The binder covered a largely hydrophobic stretch of the chemotaxis protein CheW from a Thermoplasmatota archaeon. Loops and strands formed one side of this surface, a helix near the C-terminus formed the other, and charged residues lay around the rim. Every structure and binding outcome described here was predicted by computer, and none was measured at the bench.

The target sequence was: MGKEEDKSSSDSLQIVVFRVGEDYLSCPIEQVREIIQLEGVTSVPSTPEKIRGIINRRGEIITVVDLPKILDLDIELNEKESQLMILFDESIGVMASEVTEIPTVSTDEIEPPSEVLESPISEKYLEGIVKHDDKLVLLTDLIAMVKNLSKEGLERAEEFSEEHSID

The starting design, a 65-residue minibinder with three helices, was: NKKEIIKKLLKLIQEFLDNDMSIEDFEKFLDEIAKILKEFGSDDEELQDVVFALILFAAEANRKQ

Here is the predicted structure of the unmutated complex.
Amino acid sequence: MGKEEDKSSSDSLQIVVFRVGEDYLSCPIEQVREIIQLEGVTSVPSTPEKIRGIINRRGEIITVVDLPKILDLDIELNEKESQLMILFDESIGVMASEVTEIPTVSTDEIEPPSEVLESPISEKYLEGIVKHDDKLVLLTDLIAMVKNLSKEGLERAEEFSEEHSID
Amino acid sequence: NKKEIIKKLLKLIQEFLDNDMSIEDFEKFLDEIAKILKEFGSDDEELQDVVFALILFAAEANRKQ
């Protein structure tokens, strides 16, 4: 006798839960290809503070970004006490305090951003909210965040250079 | 001024994308960006945001080659 899986159980999402200071954030597990203890960061002087530096991971240069600074959180991360989430299909690592767990949650447990009354981070980075083990976990799309930041900045640079070249 | 700085940055990223995107090329790209910011003042918040975005863009492109 064939059994269909319960649709609510097949409608689930595995997320990486990570801490930034005292806030709990998350992203879908498929967005992260590797989680490592951060060490050996080489800073590049005069680059923006949101760029923590670079590391060489088995011949790949990974750009290390400071997630609290991207999110405008007043949190100072210590390399020795931080972990790096290396993004899928990107040579970009997102620095966080700690990856705490990788649970599977039901999509029914994810509240949409429009129902969030107070968030420590901007709504534009917020994909939803999950209550997990009595903690409020902010669901983010890290890959979209990075892509949107790079796209918006490139557009500003191109607009700025064209605006002044009309003279 | 800011327009000329941004033009230099856009040219630099285009040259990076037009070449082989080796590890050495990416490191050189970052070094050249740092030189530009040091020479023209690194305290402009808008310029810093643009540079941040361009570095992200180069890192994305470097992975996909």
């Amino acid at each position: 006798m064939g059994k269909e899986e319960d649709k609510s159980s097949s409608d689930s999402l595995q997320i990486v839960v990570f801490r930034v200071g005292e806030d709990y954030l998350s992203c879908p597990i498929e967005q992260v290809r590797e989680i490592i203890q951060l060490e050996g960061v080489t800073s590049v002087p005069s680059t923006p503070e949101k760029i923590r530096g670079i590391i060489n991971r088995r011949g790949e240069i990974i750009t290390v970004v400071d997630l609290p600074k991207i999110l405008d959180l007043d949190i100072e991360l210590n390399e020795k006490e931080s972990q790096l989430m290396i993004l899928f299909d990107e040579s970009i690592g997102v620095m966080a305090s700690e990856v705490t767990e990788i649970p599977t949650v039901s999509t029914d447990e994810i509240e949409p951003p429009s129902e969030v009354l107070e968030s420590p981070i901007s709504e534009k980075y917020l994909e939803g909210i999950v209550k997990h083990d009595d903690k409020l976990v902010l669901l983010t799309d890290l890959i979209a965040m990075v892509k949107n930041l790079s796209k918006e900045g490139l557009e500003r640079a191109e607009e700025f250079s064209e605006e002044h070249s009309i003279d | 001024n800011k327009k000329e700085i941004i033009k230099k940055l856009l040219k630099l990223i285009q040259e990076f994308l037009d070449n082989d995107m080796s590890i050495e090329d990416f490191e050189k790209f970052l070094d050249e960006i740092a030189k530009i910011l040091k020479e023209f003042g690194s305290d402009d918040e808008e310029l810093q945001d643009v540079v941040f975005a361009l570095i992200l863009f180069a890192a994305e492109a470097n992975r996909k080659q």

Each round made one or more swaps in the binder and compared the result with the incumbent, the best design up to that point.

Round one was A53Q, on the binder's third helix, where alanine had rested against the target's S150 and G153. Predicted binding was improved, and this design became the incumbent. The glutamine reached the target's L149 and hydrogen-bonded to E152, R156 and the backbone of G153, while binder D49 gained a salt bridge to R156. These added polar links may explain the gain.

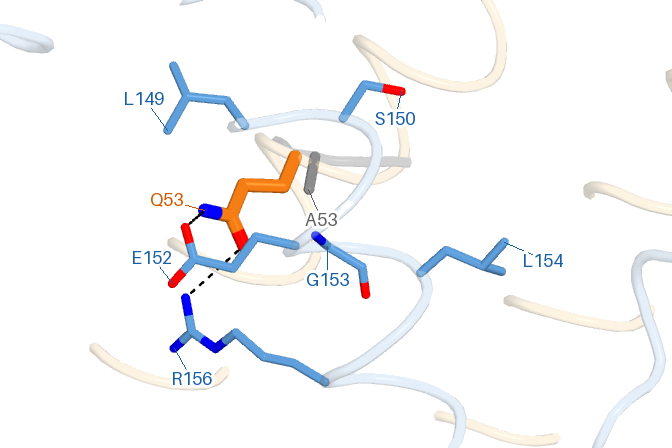
The A53Q swap, with the old side chain in gray, the new one in orange, and target residues including E152, G153 and R156 in blue. Dashes in these pictures mark polar contacts in a single prediction; the text goes by what most predictions agree on, which may be fewer bonds.

Round two tried D31V+V51L. On the second helix, D31 had only grazed the target's V44, and on the third, V51 had leaned on the target's P48. The calculation strongly disfavored the pair and could not place the binder reliably. Leucine may have crowded the proline, although the lost surface charge could also have mattered.

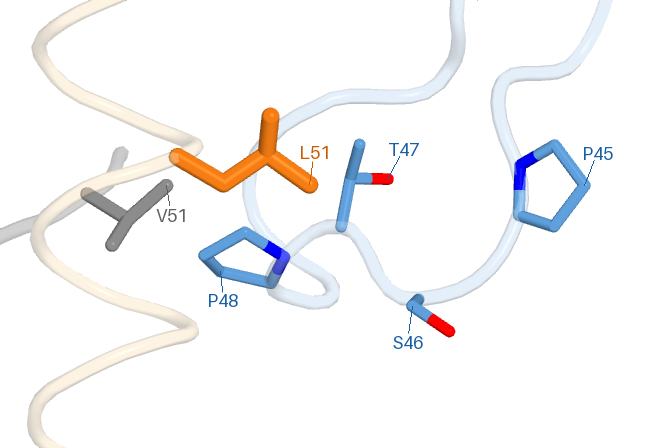
V51L beside the target loop from P45 to P48.

In round three, F57L replaced a third-helix ring that had touched the target's L154 and I166. Predicted binding was essentially unchanged, so the incumbent stayed. Leucine kept L154 and met S150 in place of I166, suggesting that a smaller hydrophobic group was enough here.

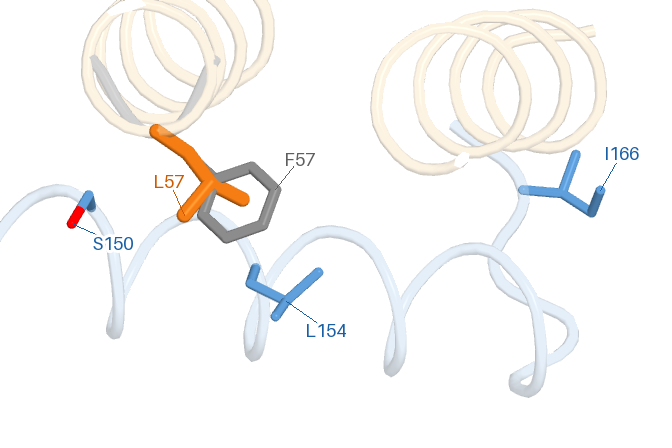
F57L with target residues S150, L154 and I166.

Round four combined L10E+V50L. The first helix's L10 had sat against the target's A157, and binder V50 against R156, A157 and F160. This was predicted to diminish binding sharply. The glutamate hydrogen-bonded to target S161, and the new leucine lay against G153 and R156. Neither held on to A157, so a hydrogen bond was perhaps poor compensation for lost nonpolar contact.

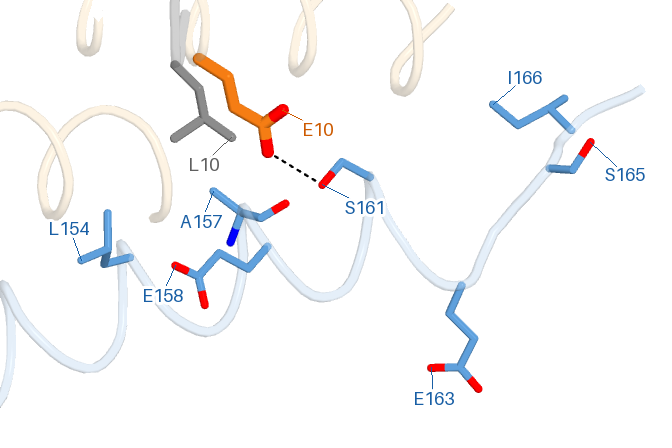
L10E near target residues L154, A157, E158 and S161.

Round five brought I23N+E46D+E60Q+R63A. The binder's I23, on the second helix, had touched target G59 and I61, and its E46, on the third, had touched F160. Binder E60 had a salt bridge to K147 and a hydrogen bond to S150, but sat close to the like-charged E90. Binder R63 had lain along D89 to S91, forming salt bridges with D89 and the target's own E60 while approaching the positive R33.

The set was expected to enhance affinity, and all four swaps were carried forward. N23 hydrogen-bonded to the target backbone at G59, D46 brushed R156, and A63 stayed against E90 and S91. Q60 hydrogen-bonded to E90 and S150 and also met I92 and V146. Relief of like-charge repulsion plausibly outweighed the lost salt bridges, but no single swap could be credited.

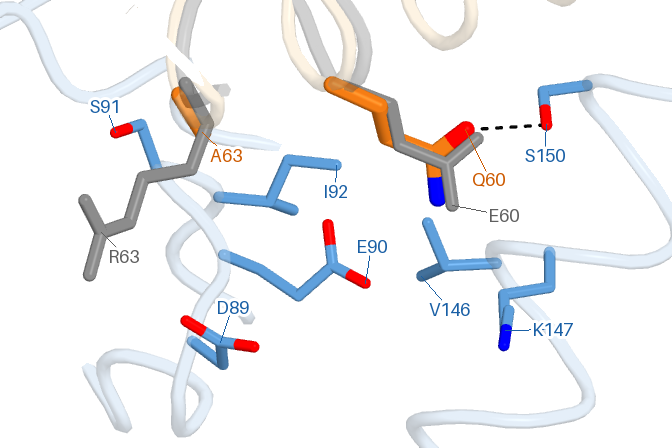
E60Q and R63A facing target residues D89, E90, S91, K147 and S150.

Round six was L56G, in the middle of the third helix, where leucine had nestled against the target's L149 and S150. Predicted binding was greatly reduced, and no dependable complex emerged. Glycine probably left a hole in the interface, and it may have loosened the helix too.

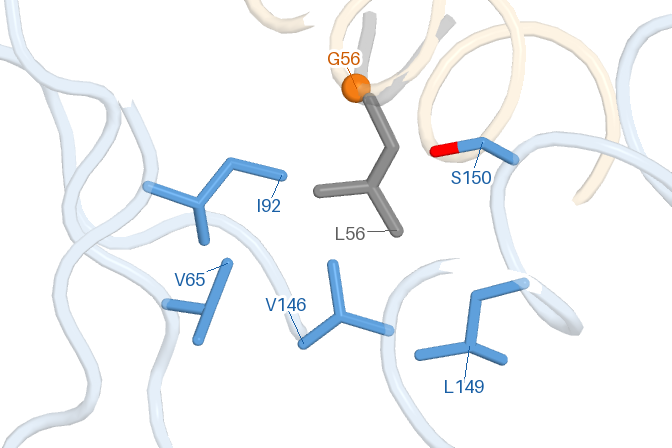
L56G among target residues V65, I92, V146, L149 and S150.

Round seven, D49E, lengthened the binder's acidic partner for the target's K50. The calculation had no real preference, and the aspartate stayed. Glutamate formed the same salt bridge, so charge seemed to matter more than reach.

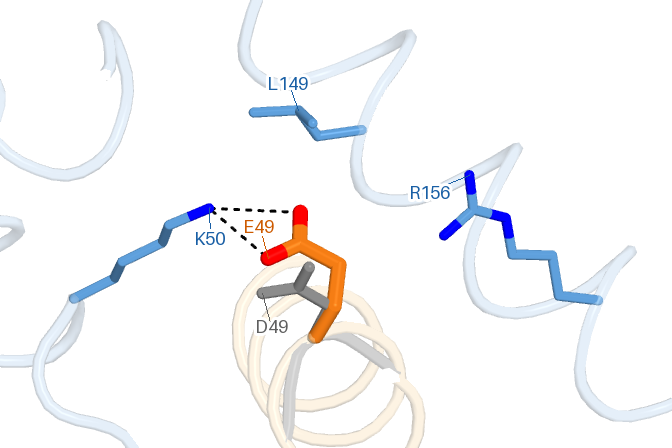
D49E with target residues K50, L149 and R156.

Round eight tested I6M+I33Y+D46F+A63E. In the binder, I6 had contacted target A157 and F160, I33 had no steady partner, D46 had skimmed R156, and A63 had touched E90 and S91. The combination was expected to reduce affinity severely, and its placement was uncertain. A glutamate beside the target's acidic loop was one suspect, though the added aromatic bulk could have been just as disruptive.

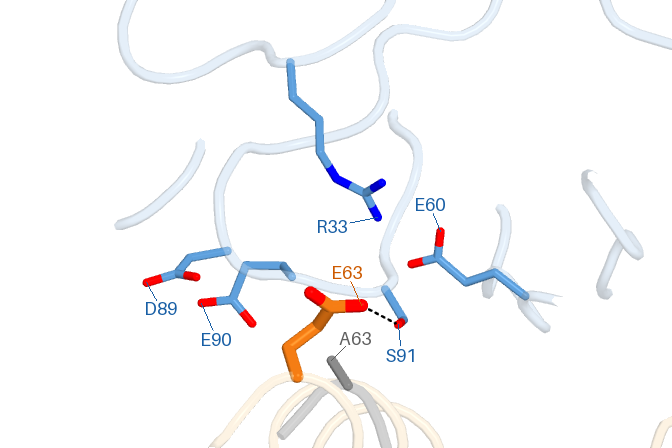
A63E near target residues R33, E60, D89, E90 and S91.

Round nine paired V50M+N62Q, both on the third helix. The valine had met the target's R156 and A157, and the asparagine had lightly touched its I61. Predicted binding was reduced. Methionine kept the valine's partners and glutamine had no lasting contact, while binder L54 lost L154 and binder Q60 lost I92. A longer side chain at position 50 may have shifted the helix, which would also fit round four, but neither round isolated it.

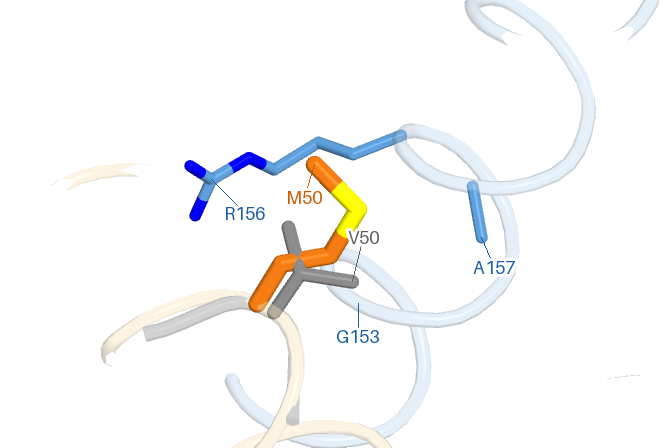
V50M against target residues G153, R156 and A157.

Round ten made the swaps I6G+V51A+L54S+Q60M. The binder's I6 had touched target A157 and F160, V51 had touched P48, and L54 had touched L154 and A157, while Q60 had hydrogen-bonded to E90 and S150. Predicted binding held about level, and the incumbent remained. The shortened residues kept only faint contact, and methionine lay against the target's E90, I92, V146 and K147. Its nonpolar contacts may have offset the losses, or the trimmed positions may have contributed little.

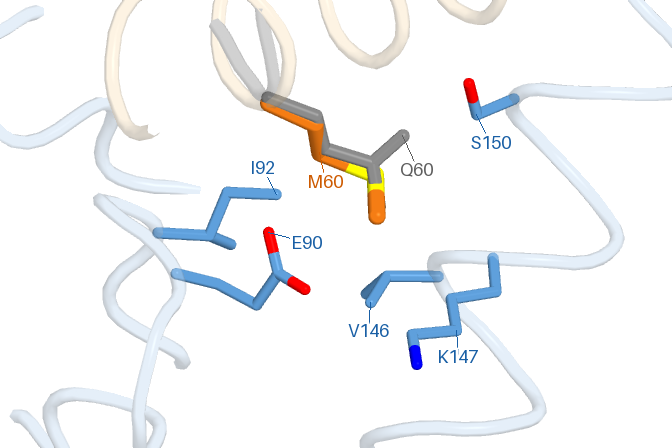
Q60M with target residues E90, I92, V146, K147 and S150.

Round eleven was K3V, near the binder's N-terminus, where the lysine by then had no consistent partner. The swap was predicted to leave binding much the same and was not kept. Valine only brushed the target's F160 and S161, as might be expected at the fringe of an interface.

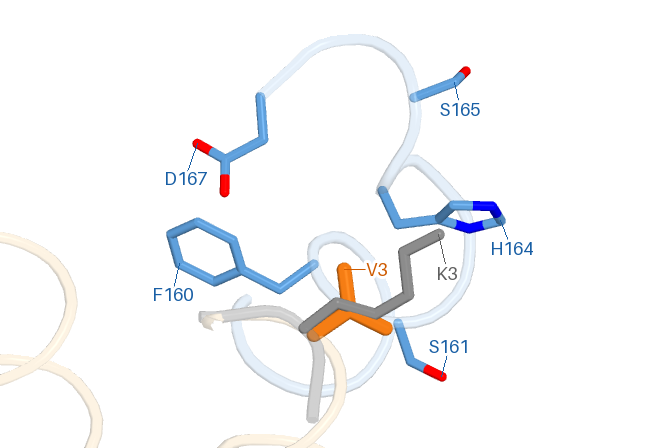
K3V near target residues F160, S161 and H164.

Round twelve, L56R, returned to the leucine lying against the target's L149 and S150. It was heavily disfavored by the calculation, which found no trustworthy binding arrangement. Arginine would have pushed a long, charged group toward the target's nonpolar V65, I92 and V146, probably a costly place to bury it.

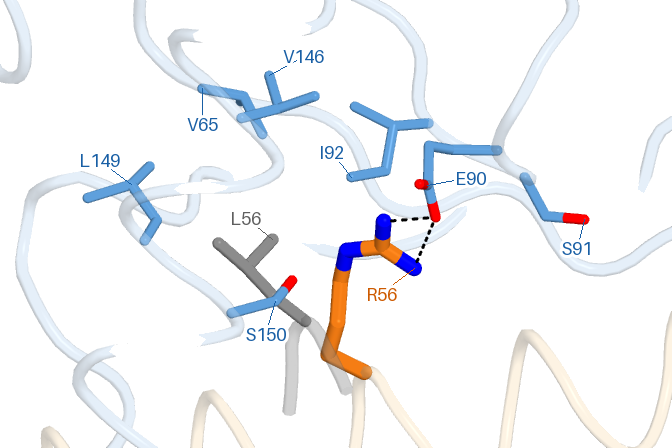
L56R among target residues V65, I92, V146, L149 and S150.

Round thirteen introduced N1S+L30A+Q48E+N62K. The binder's N1 had been free of the target, and L30, on the second helix, had rested on target V44. Binder Q48 had just reached T47 and P48, and N62 had just reached I61. Predicted binding fell steeply, with no well-defined complex. Shortening L30 would have removed the firmest of these contacts, although the new charges might have shared the blame.

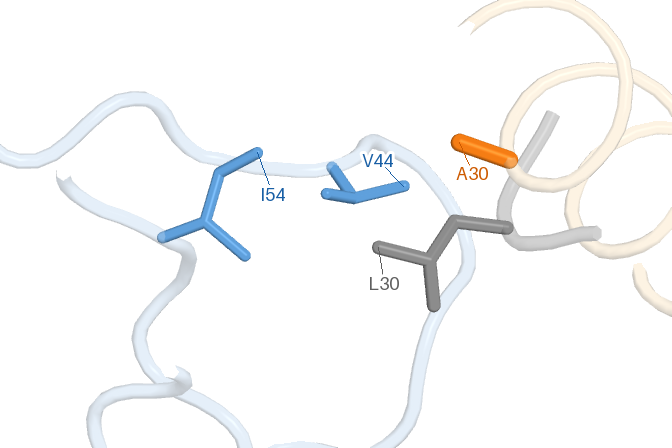
L30A, overlaid on the incumbent's pose, with target residues V44 and I54.

Round fourteen was L30E+D46L+Q48D+A63E. Binder L30 had been against target V44, D46 at the edge of R156, Q48 at the edge of T47 and P48, and A63 against E90 and S91. These swaps were predicted to diminish binding drastically, and the binder's position was again unresolved. Acid beside a hydrophobic valine and acid beside an acidic loop both looked unsuitable, but their effects could not be separated.

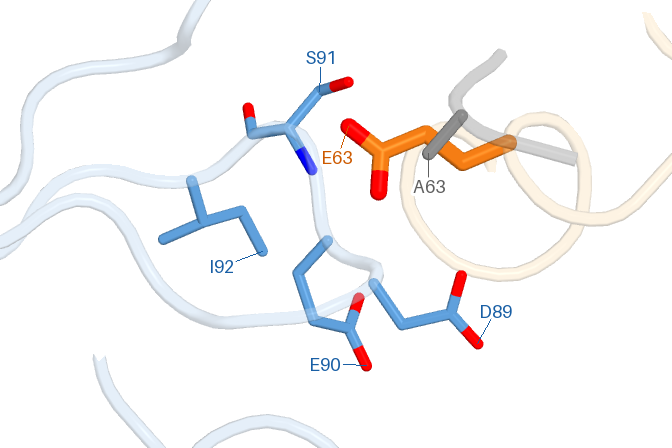
A63E, superimposed on the incumbent's pose, with target residues D89, E90, S91 and I92.

Round fifteen tried F52H+A59V on the third helix. The phenylalanine had filled a pocket lined by the target's P48, K50, I51, I70 and L149, and the alanine had sat against its I92. The pair was expected to reduce affinity by a wide margin and yielded no convincing model of the complex. The smaller, more polar histidine probably suited that pocket poorly, and valine may have crowded I92.

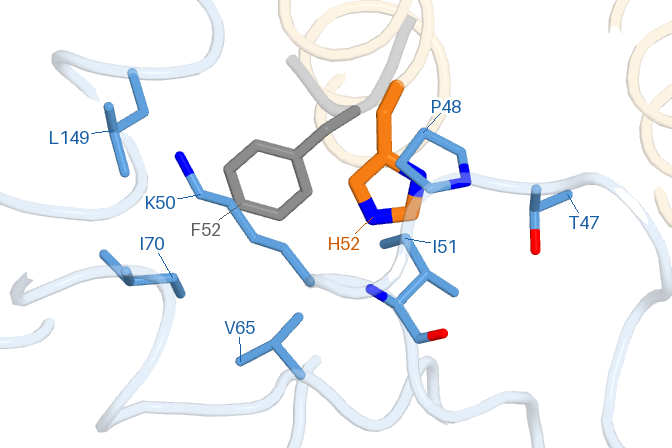
F52H, placed on the incumbent's pose, with target residues including P48, I51, I70 and L149.

Round sixteen joined Q53G+F57L. Binder Q53 had touched the target's L149 and G153 and hydrogen-bonded to E152 and R156, while F57 had contacted L154. The calculation favored the pair, which gave the new incumbent. Both new residues touched the target helix only lightly, but elsewhere binder E27 gained contact with I61, D46 with F160, and D49 with R156.

F57L alone had been neutral in an earlier design, which pointed tentatively to the glycine. Less bulk may have let the helices settle differently. Still, glutamine had beaten alanine here, so smaller was not simply better, and the contacts did not fully explain the result.

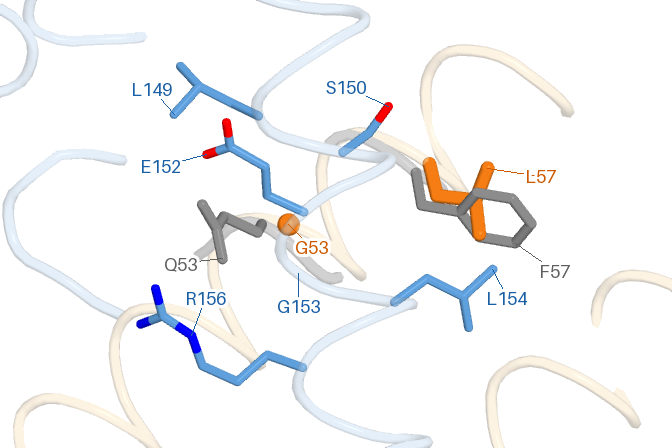
Q53G and F57L along the target helix, with L149, S150, E152, G153, L154 and R156.

Round seventeen was L56M, replacing a leucine that now touched the target's I92, L149 and S150. Predicted binding was reduced, though less than with glycine or arginine. Methionine reached target V65 and V146 but gave up L149, and binder A59 lost I92. Taken together, the swaps at this position suggested that leucine's branched shape mattered as well as its hydrophobicity.

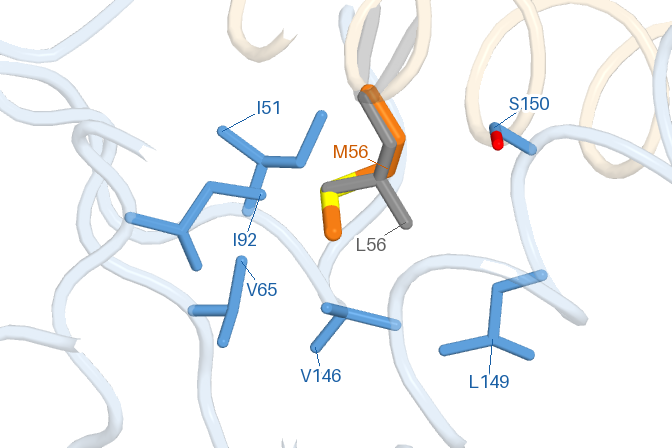
L56M with target residues I51, V65, I92, V146, L149 and S150.

Round eighteen applied K3R+F26L+L37I+Q60E. Binder K3 had grazed the target's F160 and S161. On the second helix, F26 had lain against target I61, and L37 against S46 and T47. Binder Q60 had touched I92 and hydrogen-bonded to E90 and S150. The set was strongly disfavored by the calculation, and the binder could not be positioned with any certainty. Restoring a negative charge beside E90 may have hurt, but the starting design had tolerated it, so the second-helix swaps probably contributed.

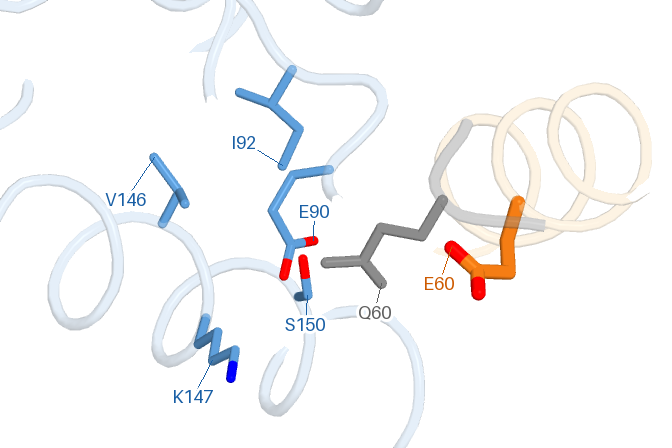
Q60E beside target residues E90, I92, V146, K147 and S150.

The best design overall came from round sixteen. It differed from the start by I23N+E46D+A53G+F57L+E60Q+R63A, and its predicted binding was greatly improved, with a confidently modelled interface.

Its sequence was: NKKEIIKKLLKLIQEFLDNDMSNEDFEKFLDEIAKILKEFGSDDEDLQDVVFGLILLAAQANAKQ

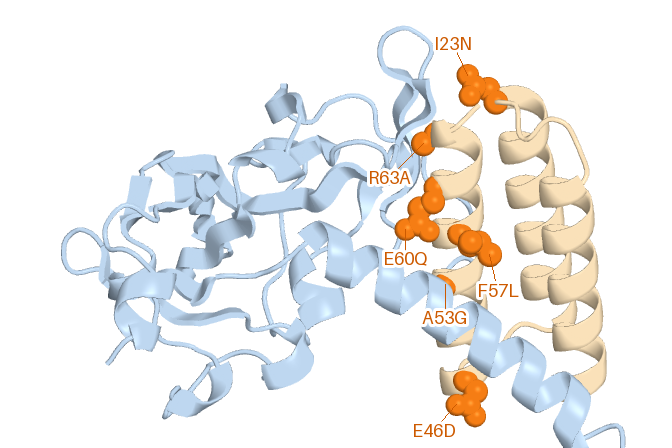
The whole final complex, with the target in pale blue, the binder in pale orange, and side chains that differ from the start as orange spheres.

What the predictions favored for this target was, above all, a closely fitted hydrophobic center on the binder's third helix. The clearest preference was for leucine at binder position 56, against the target's I92, L149 and S150. Beside it, F52 filled the pocket between target P48, I51, I70 and L149, I55 met T47 and I51, and the compact V50 and A59 faced A157 and I92. The binder's other helices added nonpolar support, with L10 on A157, F26 on I61, L30 on V44 and I54, and L37 on S46 and T47. Apart from position 56, the evidence for these residues came from modelled contacts or combined swaps.

At the rim, the favored designs had acids at binder positions 46 and 49 for the target's R156 and K50, and an asparagine at 23 for the backbone of G59. They kept positions 60 and 63 uncharged beside the target's E90. Position 53 did well as glutamine and better as glycine paired with L57, while positions 3 and 57 allowed some latitude. The predictions argued against a cavity, a charge or even methionine at 56. More tentatively, they argued against polar replacements for L10, L30 or F52, extra bulk at 50, 51 or 59, and negative charge facing the target's acidic loop.